Target, the Rieske domain-containing protein from Corynebacterium: MTHLVLIAAVDELSPGTIRVFPREDTGLGAPLALVRDLNGEFHAVEDSCPHVGASFGRGVVHPDAVIECPLHHGLWCLRSGDAVRYPARTPAKIRRVEVREGGVWVSAGG

Starting nanobody (VHH), numbered sequentially rather than by an antibody scheme: QVQLQESGGGLVQAGGSLRLSCAASGNTEGLGSMGWYRQAPGKEREFVAAISRRGSTAYADSVKGRFTISRDNAKNTVYLQMNSLKPEDTAVYYCASGSLEYWGQGTQVTVSS

Structure prediction before any mutation:
Amino acid sequence: MTHLVLIAAVDELSPGTIRVFPREDTGLGAPLALVRDLNGEFHAVEDSCPHVGASFGRGVVHPDAVIECPLHHGLWCLRSGDAVRYPARTPAKIRRVEVREGGVWVSAGG
Amino acid sequence: QVQLQESGGGLVQAGGSLRLSCAASGNTEGLGSMGWYRQAPGKEREFVAAISRRGSTAYADSVKGRFTISRDNAKNTVYLQMNSLKPEDTAVYYCASGSLEYWGQGTQVTVSS
Repeated sequence: MTHLVLIAAVDELSPGTIRVFPREDTGLGAPLALVRDLNGEFHAVEDSCPHVGASFGRGVVHPDAVIECPLHHGLWCLRSGDAVRYPARTPAKIRRVEVREGGVWVSAGG
Repeated sequence: QVQLQESGGGLVQAGGSLRLSCAASGNTEGLGSMGWYRQAPGKEREFVAAISRRGSTAYADSVKGRFTISRDNAKNTVYLQMNSLKPEDTAVYYCASGSLEYWGQGTQVTVSS
């Protein structure tokens, strides 16, 4: 079992929204963007766009679990981290997320 | 570098209440979420409740509506208010950091019928 940390309750985010958590809230080495996609599934990504380091927090959530960086509009897949559309080239850093017991849990390790 | 110490366990009749405390000491600066787990004789340790640094909570189905987790970050202390206790709640209760790296030694809760 991986080490998971509770960061939010499921009902705190509506589908299509992004919430940024600072390192202090999670114990991770970088800020985290928690995303609820348009189907209601949760995803977590390091909150630094791989292109130039912009926060995803004001980005756009697209169908099929894709997030758009608000600065230069690169697209990344939230499941794999793969770049989807230029200027995205370097994969985004995806963190494991689980929904259990009404909470949203993210990996604390690694 | 972090020590967790539970207190507040004891013997109580069914329908009664107890409040457990978990005090954290040492290098607590990086502690995020905290949780309670319990282990009854002959059973696996199971999740009871967790609370995030910002106060979001999660509960096992078996305790929802009866138990309330809370925290006081200024005191580095997490609480578990246990109401409407049942004999099935009898267990050793452990406080743990969310990463499960740090655990307390446990406090016995015994609920008699």

All structures and effects on binding described here are computed, and none has been checked by experiment.

## Mutant 1

The first mutant is p.Arg54Tyr/p.Ser56Ala, in the nanobody's CDR2 loop. Arg54 forms a salt bridge with target Asp25, while Ser56 rests against target Ala8 and hydrogen-bonds to Glu12. Predicted binding is weaker than for the starting design, which remains the parent. The mutant cannot be placed reliably on the target, perhaps because both changes remove a polar partner for an acidic residue.

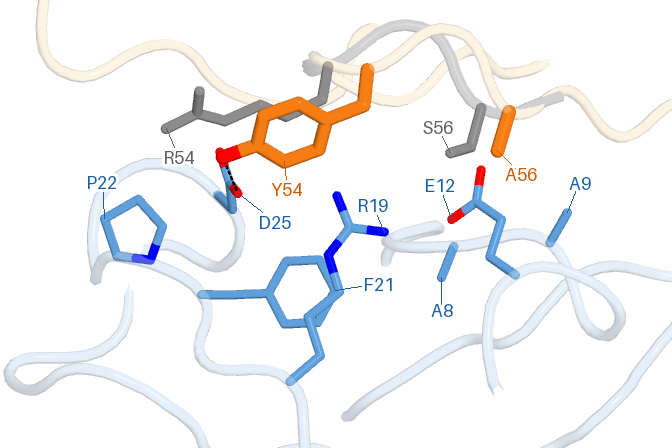
Changes p.Arg54Tyr/p.Ser56Ala near target Ala8, Glu12 and Asp25, with old side chains gray, new ones orange and target residues blue. Throughout, dashed lines are the polar contacts of just the one model drawn; some don't hold up in repeat predictions, and the text doesn't count them.

## Mutant 2

In p.Ser52Arg/p.Leu100Gln, CDR2 loses a serine lying against target Leu6 and Ile7, and CDR3 a leucine that grazes Met1 and His3. The calculation strongly disfavors the pair, and no dependable binding geometry emerges. A long, charged arginine may fit poorly against two aliphatic residues, although the glutamine could also contribute.

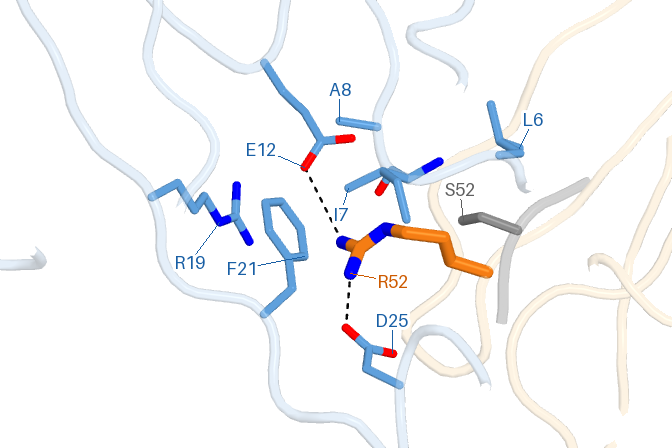
Change p.Ser52Arg beside target Leu6 and Ile7.

## Mutant 3

The changes p.Ser33Thr/p.Ala58Gly affect two residues that contact target Leu6. Ser33 is in CDR1, and Ala58, in CDR2, also meets target Glu101 and Trp105. Predicted binding is weaker, and the position of the nanobody becomes uncertain. Threonine adds a methyl group and glycine removes one, so either crowding or lost packing could be responsible.

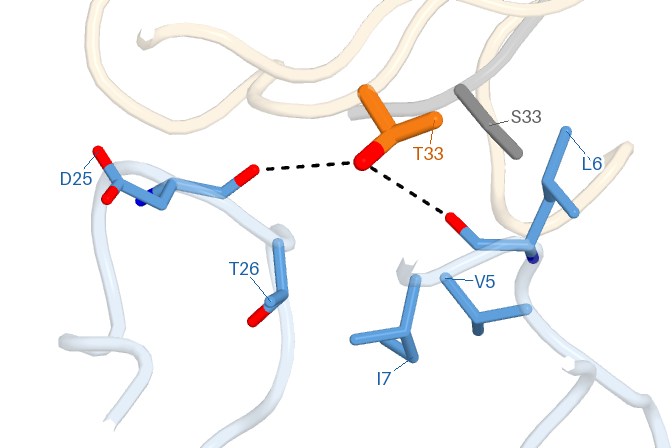
Change p.Ser33Thr near target Val5, Leu6 and Ile7.

## Mutant 4

Next, p.Ala50Trp/p.Arg54Lys replaces the CDR2 alanine nestled against target Leu6 and Trp105 and the arginine paired with Asp25. This mutant is disfavored by the calculation, with no well-defined complex. Tryptophan may be too large for the alanine's space, and lysine keeps the charge but not arginine's hydrogen-bonding geometry.

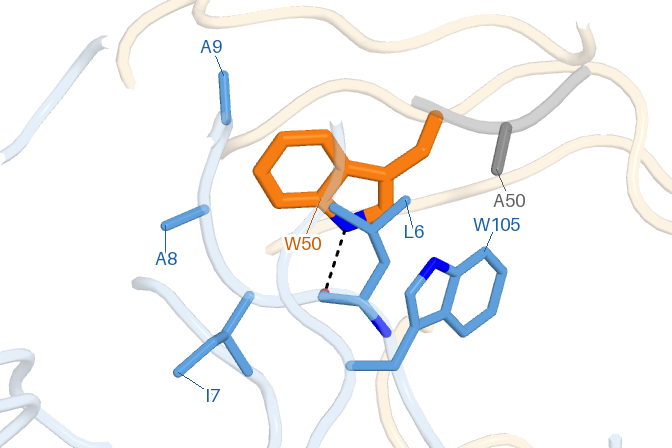
Change p.Ala50Trp near target Leu6 and Trp105.

## Mutant 5

Here p.Ser33Thr is made alone, at the CDR1 serine that contacts target Leu6. Predicted binding is much weaker, again without a reliable placement. One added methyl group is enough, suggesting that a branch so close to the backbone fits badly here. The penalty was smaller with Gly58 present, for reasons the contacts do not reveal.

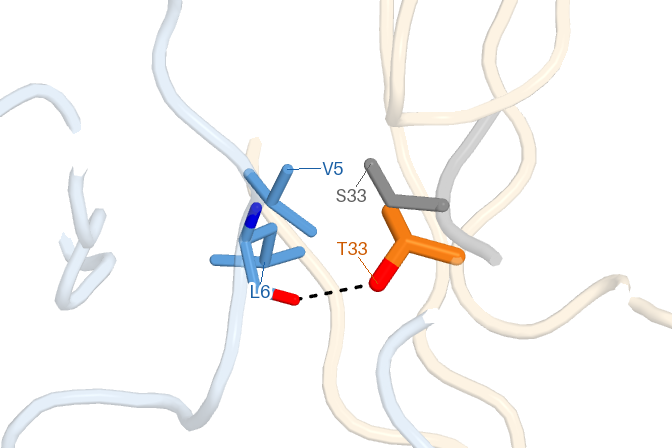
Change p.Ser33Thr beside target Val5 and Leu6.

## Mutant 6

The pair p.Ser33Asp/p.Tyr59Asp replaces the serine at target Leu6 and a CDR2 tyrosine that only brushes target Glu101. The calculation favors this mutant, which becomes the parent. Asp33 contacts target Val5 and Leu6 and hydrogen-bonds to the Leu6 backbone. Asp59 makes a main-chain hydrogen bond with the Glu101 backbone, and binder Ser99 gains packing against target His3. The new bonds may anchor the nanobody at separate points, but neither change can be credited alone.

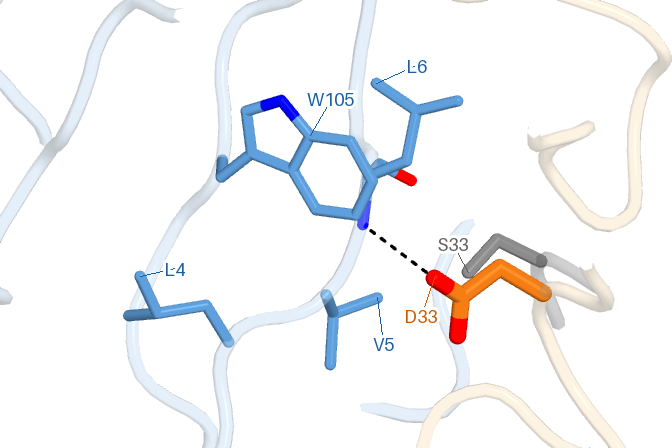
Change p.Ser33Asp near target Leu4, Val5, Leu6 and Trp105.

## Mutant 7

With p.Asp33Arg/p.Ser52Val, the binder gives up the aspartate bonded to the backbone of target Leu6 and the serine touching the same residue. Predicted binding is far weaker, and the complex is poorly defined. Both replacements are bulkier and may crowd the target strand that carries Leu6.

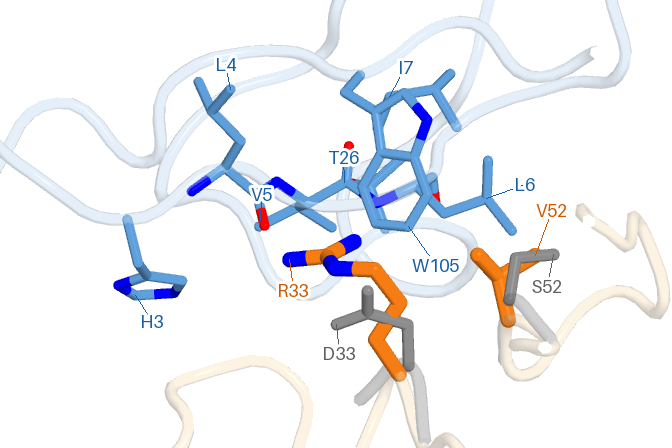
Changes p.Asp33Arg/p.Ser52Val, laid onto the parent's pose, near target Val5, Leu6 and Ile7.

## Mutant 8

In CDR2, p.Arg53Tyr/p.Ser56Asn alters the arginine lying against target Asp25 and the serine that meets Ala8 and bonds to Glu12. The mutant is strongly disfavored by the calculation, and its contacts cannot be assigned with confidence. Tyrosine removes a positive charge beside an acidic patch, and the longer asparagine may not reproduce serine's bond.

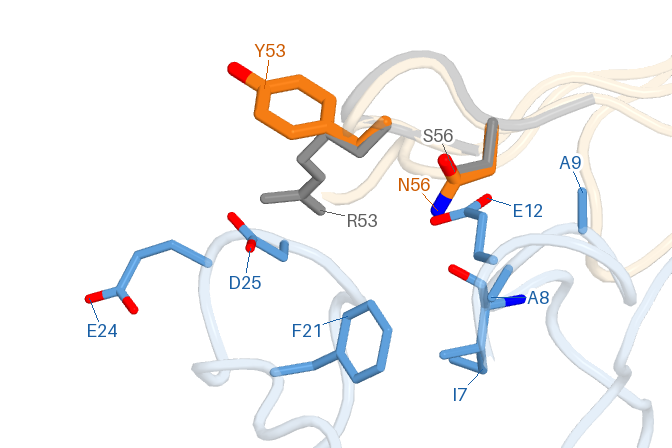
Changes p.Arg53Tyr/p.Ser56Asn, laid onto the parent's pose, near target Ala8, Glu12, Glu24 and Asp25.

## Mutant 9

The changes p.Arg53Phe/p.Asp59Tyr replace the arginine at target Asp25 and the aspartate whose backbone bonds to target Glu101. Predicted binding is much weaker. Phe53 still lies against Asp25 but offers it no complementary charge, while the restored Tyr59 loses the bond and makes only a glancing contact with Glu101. Either loss could account for the decline.

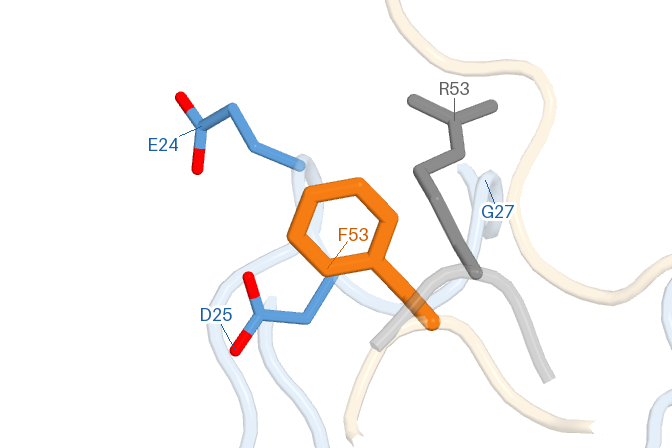
Change p.Arg53Phe near target Glu24, Asp25 and Gly27.

## Mutant 10

In p.Arg54Asn/p.Asp59Asn, neutral amides replace Arg54, which contacts target Asp25, and Asp59, which is bonded to target Glu101. The calculation disfavors this by a wide margin and yields no trustworthy arrangement. Asparagine could in principle keep the backbone bond at 59, so the loss of charge and reach at 54 is a plausible, though unisolated, cause.

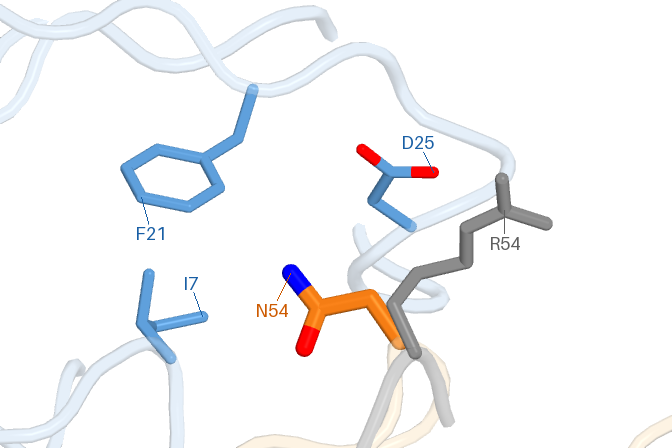
Change p.Arg54Asn, laid onto the parent's pose, near target Ile7, Phe21 and Asp25.

## Mutant 11

The pair p.Asp33Tyr/p.Ser52Glu changes the binder residue that meets target Val5 and bonds to Leu6, along with the serine touching Leu6. Predicted binding is far weaker, with no settled placement. An aromatic ring and a long acidic side chain probably exceed the room along this hydrophobic strand.

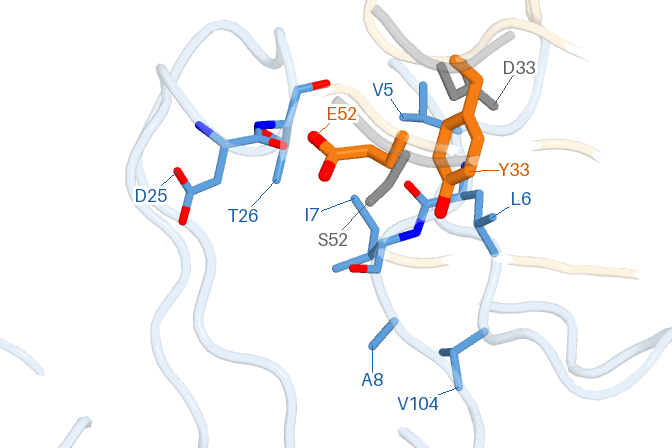
Changes p.Asp33Tyr/p.Ser52Glu, laid onto the parent's pose, near target Val5, Leu6, Ile7 and Asp25.

## Mutant 12

The single change p.Gly32Asn adds a side chain at a CDR1 position with no consistent target contact. Predicted binding is stronger, and the mutant becomes the parent. Asn32 lightly touches target Val5, Thr26 and Gly27. These contacts are too faint to explain the gain fully, and replacing a flexible glycine may also steady the loop.

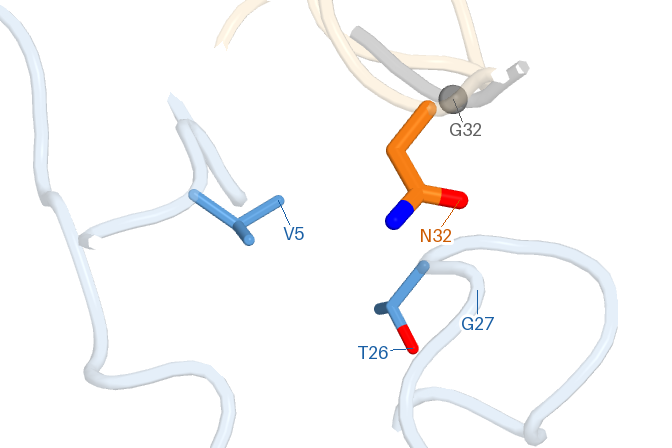
Change p.Gly32Asn near target Val5, Thr26 and Gly27.

## Mutant 13

The changes p.Ser52Thr/p.Arg54Tyr affect the serine at target Leu6 and an arginine that, in this parent, forms a salt bridge with target Glu12, contacts Phe21 and Asp25, and lies near the like-charged Arg19. The pair is strongly disfavored by the calculation, and the binding geometry is uncertain. Tyrosine cannot keep the salt bridge, and threonine's branch may fit poorly against Leu6.

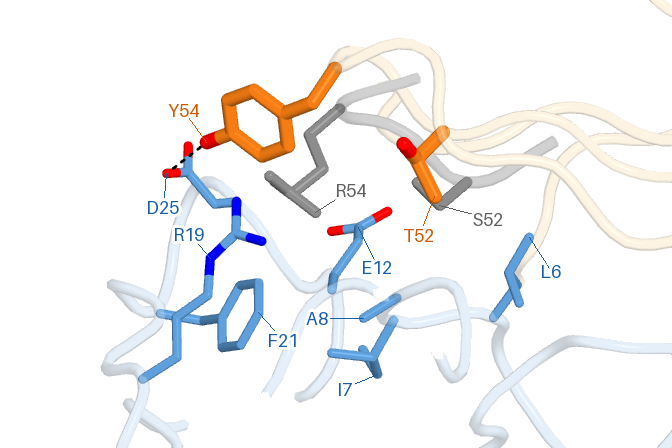
Changes p.Ser52Thr/p.Arg54Tyr near target Leu6, Glu12, Arg19, Phe21 and Asp25.

## Mutant 14

The reversion p.Asp33Ser replaces the aspartate that contacts target Val5 and Leu6 and bonds to the Leu6 backbone. The calculation favors it, making it the parent. Ser33 keeps both the bond and the packing at Leu6. Binder Asn32 now packs against target Val5 and Asp25, and binder Arg53 reaches Glu24. Binder Arg54 leaves target Glu12 and Arg19 and again pairs with Asp25.

Serine probably supplies the bond without placing a charge against a hydrophobic strand. This hints that Asp59 drove the gain in mutant 6, although the background now includes Asn32.

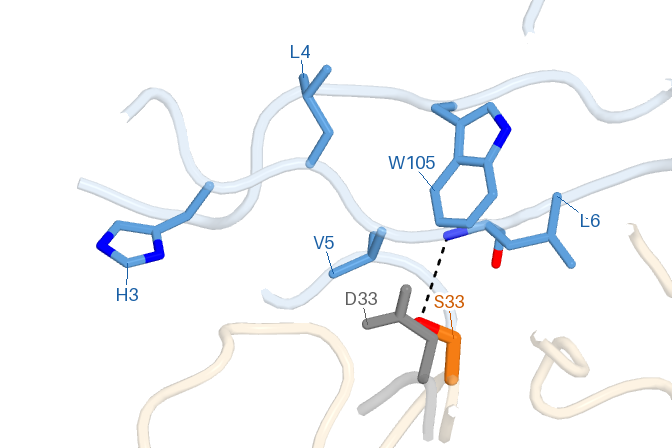
Change p.Asp33Ser near target Leu4, Val5, Leu6 and Trp105.

## Mutant 15

On its own, p.Arg54His replaces the arginine that forms a salt bridge with target Asp25. Predicted binding is weaker. His54 scarcely reaches Asp25, and binder Ala58 loses its contact with target Trp105. Histidine is shorter and mostly uncharged, so this isolated change supports a role for arginine's reach and charge.

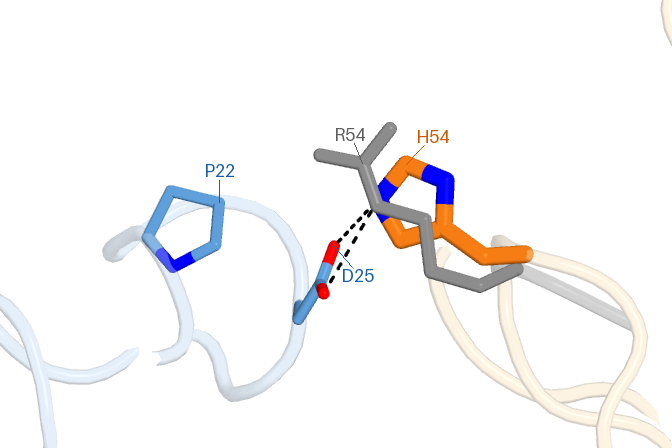
Change p.Arg54His near target Pro22 and Asp25.

## Mutant 16

The pair p.Ser52Gly/p.Ser56Ala trims two CDR2 serines, the first against target Leu6 and Ile7 and the second against Ala8 and bonded to Glu12. The calculation strongly disfavors the result. Gly52 retains only a faint contact with Leu6, and Ala56 meets Ala8 and Ala9 but cannot bond to Glu12. The added nonpolar contact apparently does not offset the lost packing and hydrogen bond.

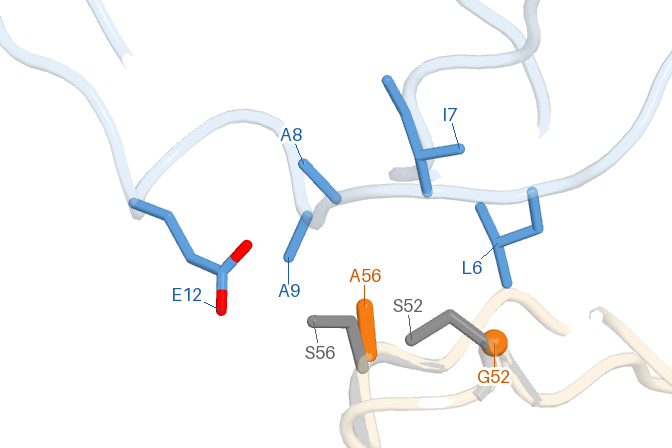
Changes p.Ser52Gly/p.Ser56Ala near target Leu6, Ile7, Ala8, Ala9 and Glu12.

## Mutant 17

In CDR3, p.Gly98Thr/p.Leu100Asp replaces a glycine that grazes target Leu4 and Val5 and a leucine resting on target Met1. Predicted binding is stronger, and both changes are kept. Thr98 hydrogen-bonds to the backbone of target Leu4 and packs against Trp105, whereas Asp100 only skims Thr2 and His3. Binder Ser33 gains contact with target Val5, and binder Ala58 loses Trp105. Threonine's hydroxyl and methyl groups suit a site offering both backbone and an aromatic ring, making it the likelier contributor, though it is not tested alone.

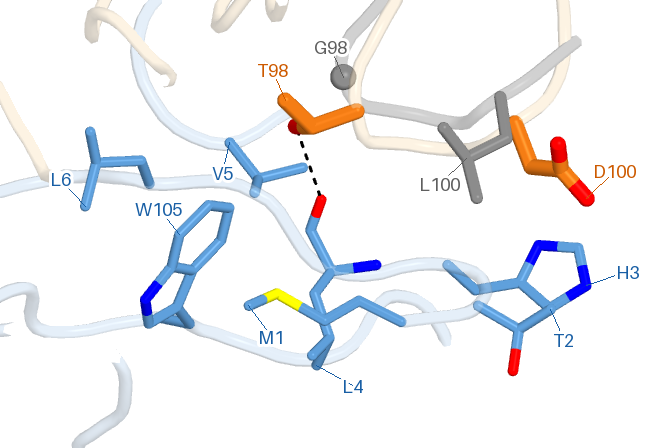
Changes p.Gly98Thr/p.Leu100Asp near target Thr2, His3, Leu4 and Trp105.

## The resulting design

Mutant 17 is the best design overall, with a confidently modeled interface and much stronger predicted binding than the start. It carries p.Gly32Asn/p.Tyr59Asp/p.Gly98Thr/p.Leu100Asp, with position 33 back at serine.

Final sequence: QVQLQESGGGLVQAGGSLRLSCAASGNTEGLNSMGWYRQAPGKEREFVAAISRRGSTADADSVKGRFTISRDNAKNTVYLQMNSLKPEDTAVYYCASTSDEYWGQGTQVTVSS

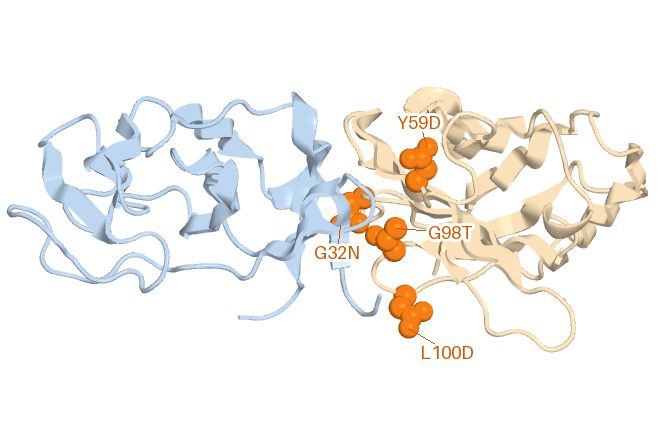
The final complex, with the target pale blue, the binder pale orange and side chains that differ from the start as orange spheres.

## What the target wants from a binder

The predictions favor small polar residues that hydrogen-bond to the target backbone from His3 to Leu6. Binder Ser33 bonds to Leu6, Thr98 to Leu4, and Ser99 to His3 and Leu4, while Asn32 adds packing at Val5. The neighboring hydrophobic surface, target Leu6, Ile7 and Trp105, is met by compact binder residues (Ala50, Ser52, Ala58 and Thr98) and by framework Phe47.

Around this core, the calculation favors binder Arg53 and Arg54 facing target Glu24 and Asp25, and a hydroxyl at 56 for target Glu12. Binder Asp59 accompanies a backbone bond to target Glu101, though the contacts do not show why aspartate promotes it. Framework Asp61 lies near the same glutamate, a possible repulsion that remains untested.

The predictions argue against branched or bulky residues at binder positions 33 and 52, tryptophan at 50, glycine at 52, and replacing either arginine or Ser56. The evidence is firmest for serine at 33 and arginine at 54, where single changes isolate the effect, and the other cautions rest on paired changes.